Mutating a minibinder against a GNAT family acetyltransferase

The target is a GNAT family acetyltransferase from Eubacteriales: MRRLCCEKFSDFCEVRLLDEKDVELIYGLGVTNPSFYASNGFVPDKNRIKADLRLLPPGKASDDKYFAGFFLSGRMIAAVDLIDGYPDRRTAFIGFFMVDGSLSGKGTGTKIIDGLMNCLKNQGFHFAQLAYESDNRAAEAFWRKNGFETQSTVETEQGRLIVARRSFKDMQ

The starting binder is: MRRIFRRLLRRFSRWIRRRNSPDGYELIQQLFAELDAMDPDDDEDEEEKQLFSQLLWSLGKNPQQ

Modelled complex:
């Protein structure tokens, strides 16, 4: 019983939910982003993708999860893993977002995120939220550009972790 | 941050950088189970529990974009 219509996530892409039949598409997207995996020296793993398609945060059900692909002319150019109502009912959490590497630096990611944020705002969400590592300079630059501001910082032996969120102008 | 959450985060940090196999998902599920079993003493503990949960779910399953 899903409350969001993922077809509304974009005005210019066709959007649909992904499942285990789409592992090859997700794998192919990952291969176009070698820097995404470079620090660990590995390529996308299909078994890990299958696990990610099912993985839920505590207290959430499969109907809260929107692992969605964004398609232009039949080609998947991006994917997102979005959770409705996490960590609270007013927030949508982005656990994963990747754009085809051939479109990197061309504004495609921003355009997709703008459409998704407008959809979430129109659905009455107060926030979109996510996490990234602060030493991932590309992720930090992208999310700050897209209006995600630091909410919490956690220091670890391996670096600083950031939880960031974008507020939809209903804080009046 | 409380000492207990710092300990869980240390375990997470140490193993996440070396995972490239299903072992990382087993650790994340163990950490979720340990976190879920914690009985927070006040609102601040609940906030730290939620923060760690978000970090585990987001950063534990995939490398960052």
């Amino acid at each position: 019983m899903r409350r969001l219509c993922c077809e509304k996530f974009s005005d210019f892409c066709e959007v649909r939910l992904l499942d285990e039949k789409d592992v090859e598409l997700i794998y192919g997207l990952g291969v176009t982003n070698p820097s995404f995996y470079a620090s660990n020296g590995f390529v996308p793993d299909k078994n890990r993708i299958k696990a990610d398609l099912r993985l839920l945060p505590p207290g959430k059900a499969s109907d809260d999860k929107y692992f969605a692909g964004f398609f232009l002319s039949g080609r998947m150019i991006a994917a997102v893993d979005l959770i409705d109502g996490y960590p609270d009912r007013r927030t949508a959490f982005i656990g994963f977002f990747m754009v085809d590497g051939s479109l990197s630096g061309k504004g495609t990611g921003t355009k997709i995120i703008d459409g998704l944020m407008n959809c979430l705002k129109n659905q009455g969400f107060h926030f979109a939220q996510l996490a990234y590592e602060s030493d991932n300079r590309a992720a930090e630059a992208f999310w700050r550009k897209n209006g995600f501001e630091t909410q919490s910082t956690v220091e670890t032996e391996q670096g600083r972790l950031i939880v960031a969120r974008r507020s939809f102008k209903d804080m009046q | 941050m409380r000492r207990i959450f710092r300990r869980l985060l240390r375990r997470f940090s140490r193993w996440i950088r070396r995972r490239n196999s299903p072992d990382g998902y087993e650790l994340i599920q163990q950490l979720f189970a340990e976190l879920d079993a914690m009985d927070p003493d006040d609102d601040e503990d609940e906030e730290e529990k939620q923060l760690f949960s978000q970090l585990l779910w987001s950063l534990g399953k995939n490398p960052q974009q």

Every structure and every effect on binding here is a computed prediction, not a measurement.

1. We begin with Trp57→Tyr and Ser58→Ala in the binder's third helix. Trp57 lies among target Leu55, Pro57, Asp81, Ile83, Phe93 and Gly95, and Ser58 against target Phe93 and Ala131. Together, the mutations shift predicted binding favorably, and this variant becomes the current lead. Tyr57 keeps that packing and adds hydrogen bonds to the target's Lys65, Asp81 and Leu55 backbone, while Ala58 keeps serine's neighbors. A ring tipped with a hydroxyl plausibly suits this partly polar pocket, though we cannot divide the credit.

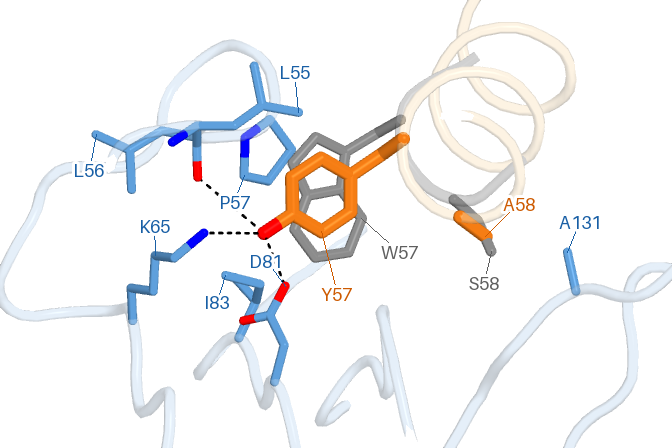
Trp57→Tyr and Ser58→Ala near target Leu55, Lys65, Asp81 and Ala131, with old side chains gray, new ones orange and target residues blue. The close-ups each come from a single predicted structure, whose polar contacts are dashed; a bond that most other predictions lack is treated as absent in the text.

2. Next come Asn20→Phe, Phe32→Met, Leu55→Phe and Tyr57→Arg. Besides Tyr57 in its pocket, Asn20 touches target Phe42, Phe32 meets target Leu55 and Pro58, and the binder's own Leu55 covers target Val154, Leu161 and Val163. The modelled grip loosens sharply, so we keep the current lead. No reliable bound arrangement emerges. Trading the pocket's ring for a positive charge near target Lys65 is one suspect.

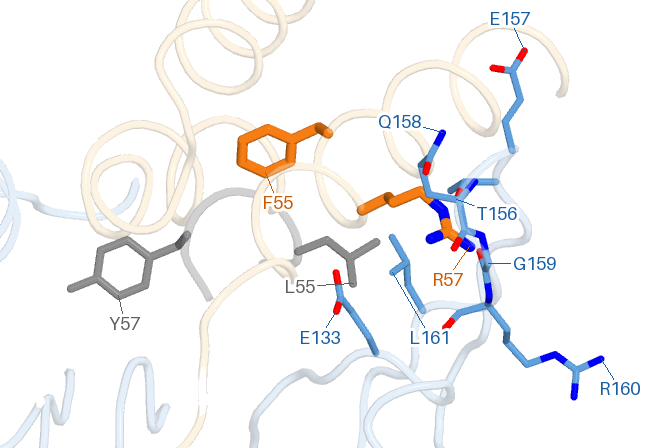
Tyr57→Arg and Leu55→Phe, laid onto the earlier design's pose, with target Glu133, Thr156, Gln158 and Leu161.

3. Gln64→Asn shortens a residue in the binder's tail that only grazes target Asn136. According to the prediction, the variant binds much like the current lead, which stays. Asn64 just brushes target Phe36, so one marginal contact seems to replace another.

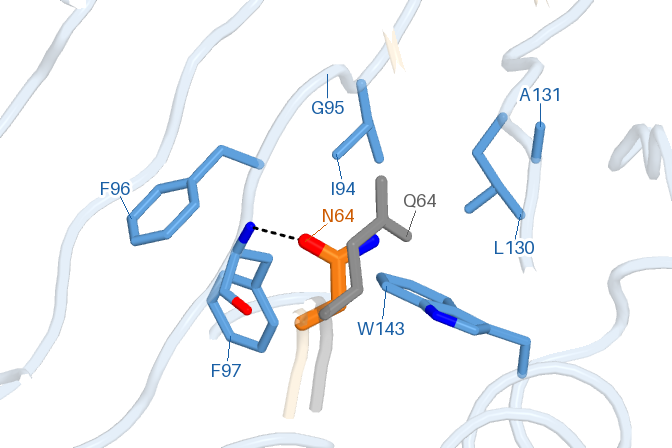
Gln64→Asn with target Gly95, Phe96, Phe97 and Trp143.

4. Now we try Ser13→Met, Leu55→Phe, Ala58→Val and Gly60→Ser. Ser13 skims target Thr156 through Gln158, binder Leu55 and Ala58 sit on their nonpolar patches, and Gly60's backbone hydrogen-bonds to target Arg48. The set leaves predicted binding about where it was and is not adopted. The binder shifts position: Met13 meets target Gln158, Phe55 covers target Val154, Thr156 and Leu161, and Val58 keeps alanine's partners, but Ser60 loses the backbone bond. Gains and losses may cancel.

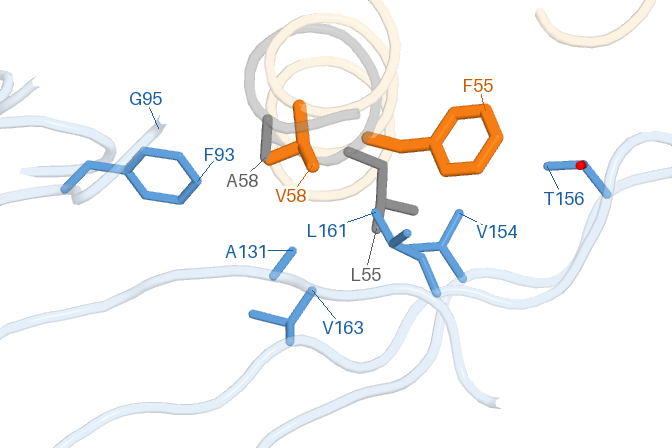
Leu55→Phe and Ala58→Val with target Phe93, Ala131, Val154 and Leu161.

5. This step combines Arg17→Thr, Phe32→Leu, Gln54→Thr and Gly60→Asn. Arg17 hardly reaches target Gln158, Phe32 rests on target Leu55 and Pro58, and Gly60 bonds to target Arg48. Gln54 lies against target Tyr86, Pro87 and Phe93 and hydrogen-bonds to target Gln129. The computed grip loosens, and the current lead stands. Asn60 adds hydrogen bonds to target Arg48 and Asp52, but Thr54 loses target Pro87 and Gln129, and Leu32 loses target Leu55. The shorter side chains at 32 and 54 may simply lack reach.

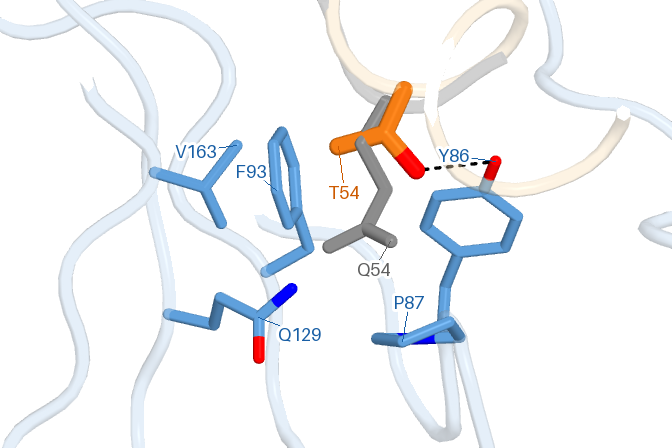
Gln54→Thr with target Tyr86, Pro87, Phe93 and Gln129.

6. Consider Leu51→Tyr, Leu59→Ile, Lys61→Met and Gln64→His. Leu51 contacts target Ser152, Val154 and Val163, Leu59 contacts target Tyr132, Glu133 and Leu161, and Gln64 is peripheral. Lys61 forms a salt bridge with target Asp81 but sits near the like charge of target Lys65. The variant is predicted to bind about as well as the current lead, and we leave it behind. Met61 nestles against target Leu55, Phe67 and Phe96, and His64 finds target Tyr37 and Asn40. Tyr51 and Ile59 both lose partners, perhaps offsetting those additions.

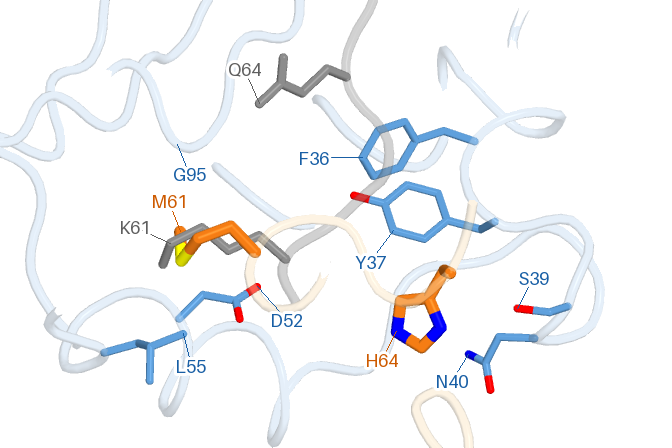
Lys61→Met and Gln64→His with target Tyr37, Asn40, Asp52 and Leu55.

7. We turn to Leu55→Ser, Ala58→Phe, Lys61→Arg and Asn62→Thr. Binder Leu55 covers the patch around target Val154, Ala58 faces target Phe93 and Ala131, Lys61 pairs with target Asp81, and Asn62 touches target Phe96. These mutations shift predicted binding very unfavorably and are dropped. The model cannot place the binder with confidence. Serine probably strips away nonpolar contact, and phenylalanine may overfill a space that accepts alanine or valine.

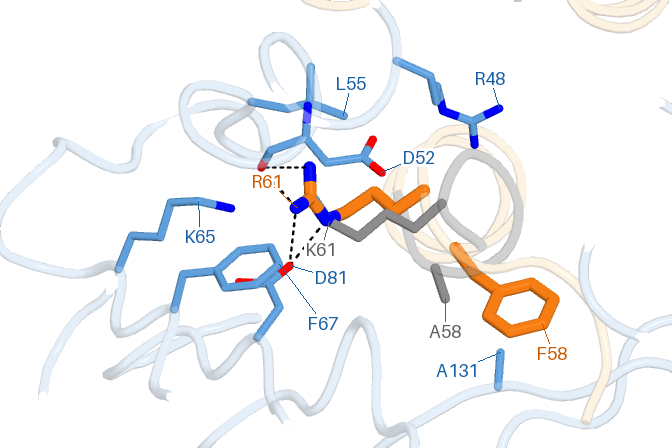
Lys61→Arg and Ala58→Phe with target Asp52, Lys65, Asp81 and Ala131.

8. Here we pair Leu9→Tyr with Lys61→Gln. Leu9, in the first helix, grazes target Val154 and Glu155, while Lys61 lies between target Asp81 and Lys65. The modelled grip neither tightens nor loosens appreciably, so the current lead remains. Tyr9 settles on target Val154, and Gln61 hydrogen-bonds to target Asp81 but gives up target Gly95 and Phe96. Relief from charge repulsion may be balanced by the lost salt bridge and packing.

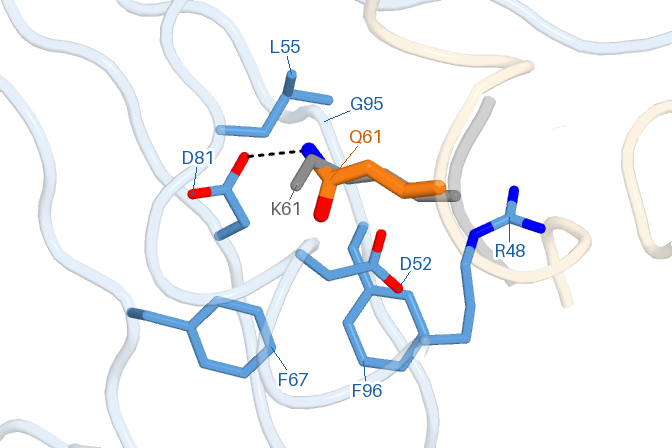
Lys61→Gln with target Asp52, Asp81, Gly95 and Phe96.

9. Lys61→Leu comes alone, replacing the lysine that bridges to target Asp81, lies on target Gly95 and Phe96, and neighbors target Lys65. By prediction, the variant binds better than the current lead and takes its place. Leu61 packs against target Asp52, Leu55, Asp81, Gly95 and Phe96. Despite the acidic neighbors, a snug nonpolar fit without the repulsion appears to outweigh the salt bridge. Methionine makes similar contacts in step 6, where the accompanying mutations could mask a benefit.

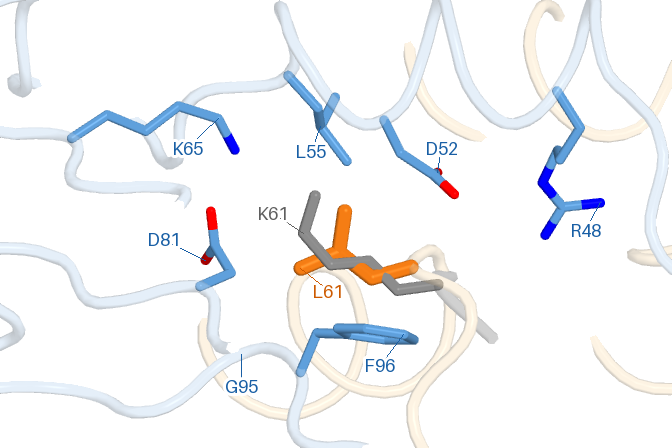
Lys61→Leu with target Asp52, Leu55, Lys65, Asp81 and Phe96.

10. The next set is Arg19→Asn, Phe32→His, Leu51→Phe and Leu55→Val. Arg19 forms a salt bridge with target Glu133 and a backbone bond with target Arg48, Phe32 rests on target Pro58, and both leucines cover target Val154 and Val163. The set moves predicted binding unfavorably, and we discard it. His32 keeps its partner and Phe51 spreads further, but Val55 retains only target Leu161, and Asn19 trades both of arginine's interactions for target Asn40. Either loss could be responsible.

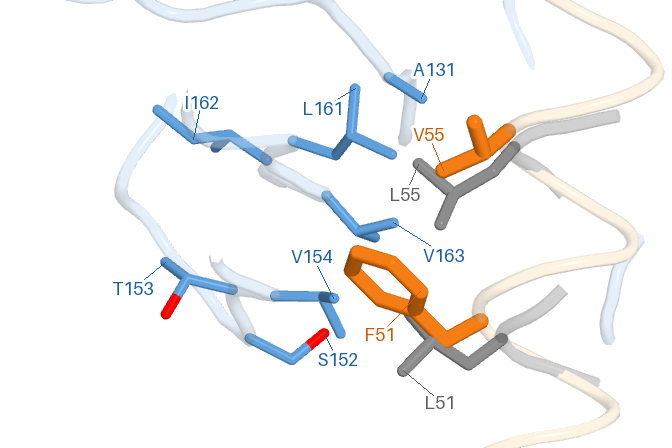
Leu51→Phe and Leu55→Val with target Ser152, Val154, Leu161 and Val163.

11. Arg17→Tyr and Gln64→Glu alter two distant parts of the binder. In the current lead, Arg17 makes a salt bridge with target Glu157, and Gln64 leans on target Phe36. The computed grip loosens greatly, so neither is kept. The binder moves, with Tyr17 against target Gln158 and Glu64 only skimming the region around target Phe36. The lost salt bridge or the new negative charge may contribute, but the contacts do not fully explain so large a drop.

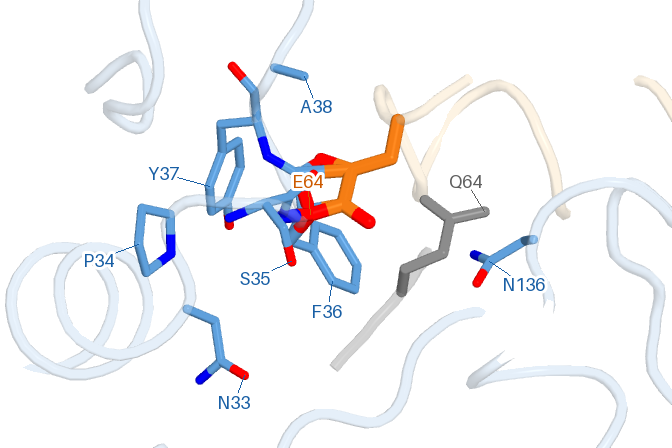
Gln64→Glu, with the old binder laid onto the new pose, near target Ser35, Phe36, Tyr37 and Asn136.

12. Now take Asn20→Arg, Leu51→Ala, Ala58→Glu and Gln65→Glu. Asn20 touches target Phe42, Leu51 covers target Ser152, Val154 and Val163, Ala58 faces target Phe93 and Ala131, and Gln65 grazes target Phe36 and Ala139. The variant is predicted to bind far worse than the current lead and is set aside. It has no dependable placement. Burying a charge at 58 and shrinking Leu51 are both plausible causes.

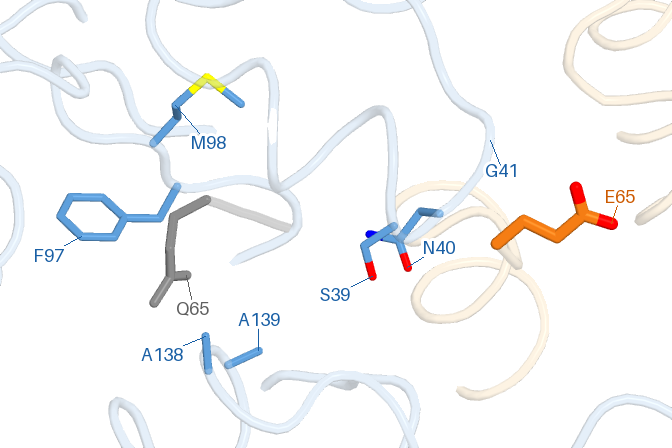
Gln65→Glu, laid onto the earlier design's pose, with target Asn40, Phe97, Met98 and Ala139.

13. This step brings Ile16→Leu, Asp23→Ala, Leu59→Met and Asn62→Gly. Ile16 touches target Gln158, Asp23 has no stable partner, Leu59 meets target Glu133 and Leu161, and Asn62 rests on target Phe96. The combination shifts predicted binding favorably and becomes the current lead. Leu16 adds target Thr156, and Met59 extends to target Ala131 and Tyr132, while Ala23 and Gly62 touch little or nothing. Methionine's flexible reach may help, and glycine may let the tail settle, but no mutation is isolated.

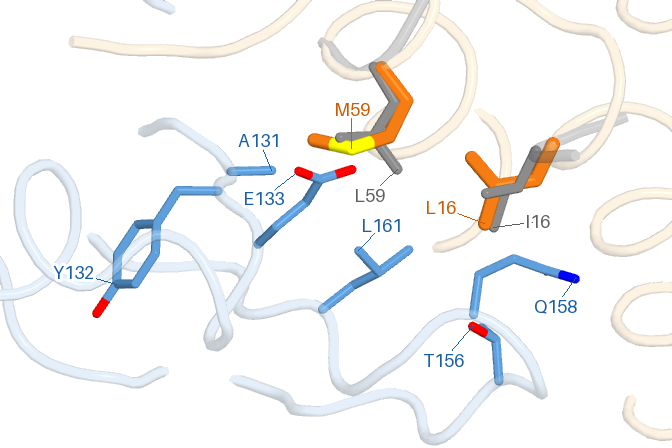
Leu59→Met and Ile16→Leu with target Ala131, Tyr132, Thr156 and Gln158.

14. Gly24→Ala and Asp36→Glu change second-helix residues that make no lasting contact with the target. The modelled grip is essentially unchanged, and so is the current lead. Ala24 stays clear and Glu36 merely brushes target Pro58, which suggests both lie too far out to matter.

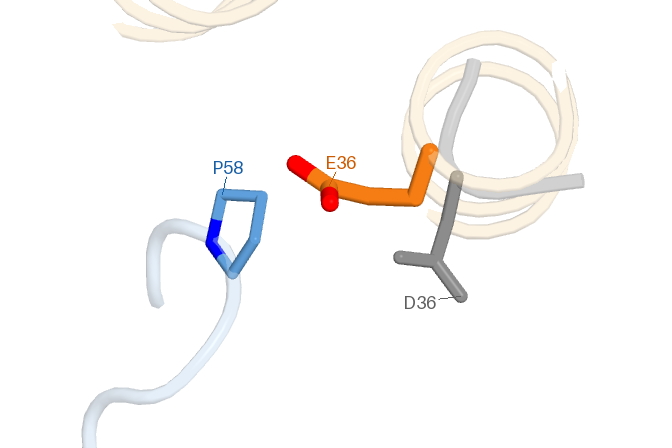
Asp36→Glu with target Pro58.

15. Leu9→Arg replaces a binder residue that lightly touches target Val154, Glu155 and Thr156. According to the prediction, it binds worse than the current lead, so leucine stays. Arg9 finds no stable partner, even with target Glu155 nearby. Binder Phe52 also leaves target Val154, and binder Ile28 leaves target Leu55. Since tyrosine is tolerated in step 8, a charge here may disturb neighboring nonpolar packing.

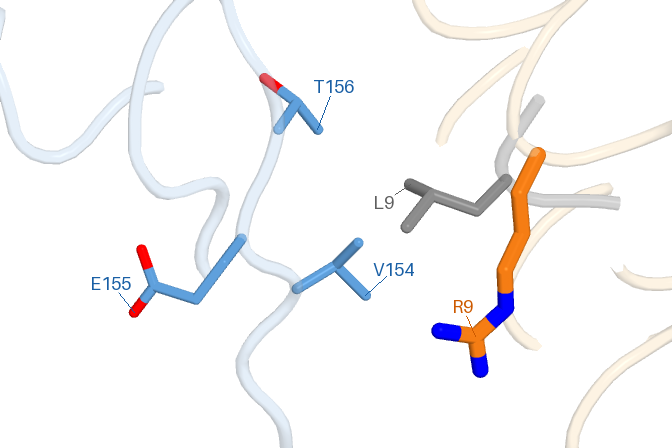
Leu9→Arg with target Val154, Glu155 and Thr156.

16. Leu9→Arg returns alongside Glu47→Arg. Leu9 skims the same target stretch, and Glu47, in the third helix, has no regular partner. The pair shifts predicted binding unfavorably and is not retained. Arg9 only grazes target Glu155, Arg47 stays unengaged, and binder Ile28 and Phe52 lose the same contacts again. The second arginine apparently offers no rescue.

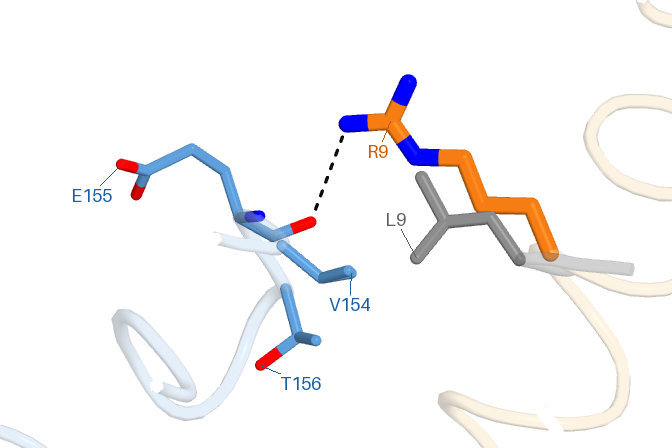
Leu9→Arg with target Val154, Glu155 and Thr156.

17. We move to Arg17→Leu, Tyr25→Pro, Gly60→Ala and Leu61→Tyr. Arg17 pairs with target Glu157, Tyr25 lies along target Asn47, Arg48 and Ala51, Gly60 bonds to target Arg48, and Leu61 fills the site by target Leu55 and Phe96. The computed grip loosens greatly, and the current lead holds. Ala60 keeps its backbone bond, and Tyr61 hydrogen-bonds to target Lys65 and Asp81 while losing target Leu55. Leu17 forfeits the salt bridge, and Pro25 keeps only target Arg48. Proline may also distort the second helix.

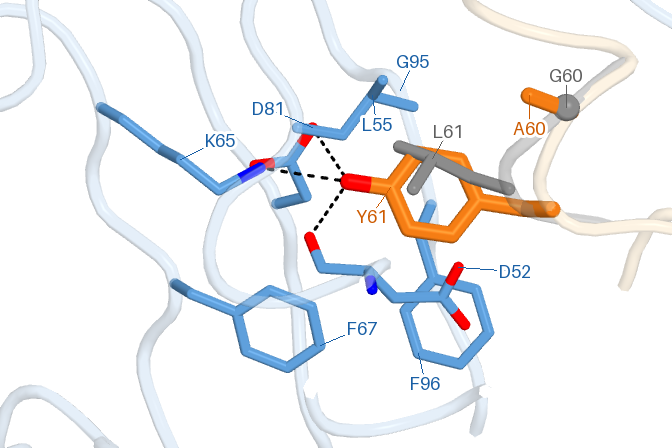
Leu61→Tyr and Gly60→Ala with target Asp52, Leu55, Lys65 and Asp81.

18. Here are Phe12→Gly, Leu51→Arg, Leu55→Phe and Gln65→Glu. Phe12 and binder Leu55 share target Leu161, Leu51 covers target Val154 and Val163, and Gln65 makes a backbone bond with target Phe97 while touching target Met98 and Val99. The variant is predicted to bind far worse than the current lead and is rejected. No trustworthy complex emerges. Because Phe55 is tolerated in step 4, the missing ring at 12 and the charge at 51 are likelier causes, though Glu65 may contribute.

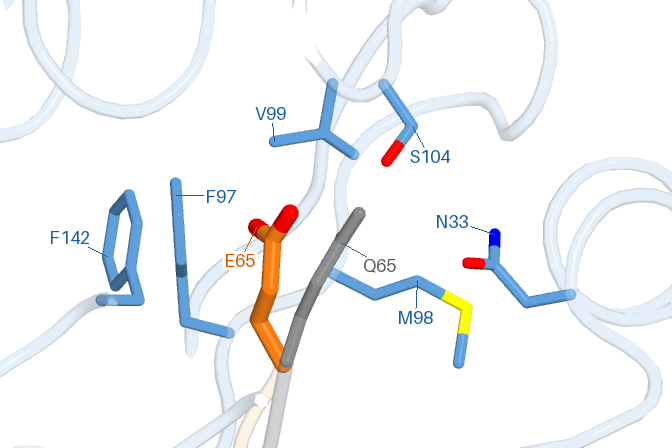
Gln65→Glu with target Phe97, Met98, Val99 and Phe142.

The best design overall comes from step 13 and is predicted to bind far better than the start. It carries Ile16→Leu, Asp23→Ala, Trp57→Tyr, Ser58→Ala, Leu59→Met, Lys61→Leu and Asn62→Gly, and its sequence is: MRRIFRRLLRRFSRWLRRRNSPAGYELIQQLFAELDAMDPDDDEDEEEKQLFSQLLYAMGLGPQQ

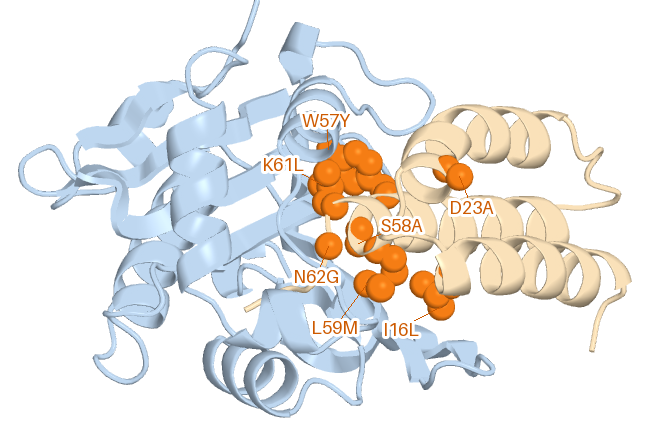
The whole final complex, with the target pale blue, the binder pale orange and side chains that differ from the start as orange spheres.

So what does this target want? The predictions favor an interface carried by the binder's third helix. Tyr57 supplies a ring for the pocket at target Ile83 and Phe93 and a hydroxyl for target Lys65 and Asp81. Position 58 suits a small, uncharged side chain, 59 a flexible nonpolar one, and 61 leucine, the only gain traced to a single mutation. Leucines at 51 and 55 cover target Val154 and Val163, while Gln54 reaches target Gln129. Around that core, the models favor keeping binder Phe12, Leu16, Tyr25 and Phe32 for packing, and Arg17 and Arg19 opposite target Glu157 and Glu133.

They disfavor arginine at binder position 9. Less certainly, since these mutations come in groups, they also argue against charge at 51, 57 or 58, a large ring at 58, smaller residues at 51, 54 or 55, proline in the second helix and glutamate in the tail.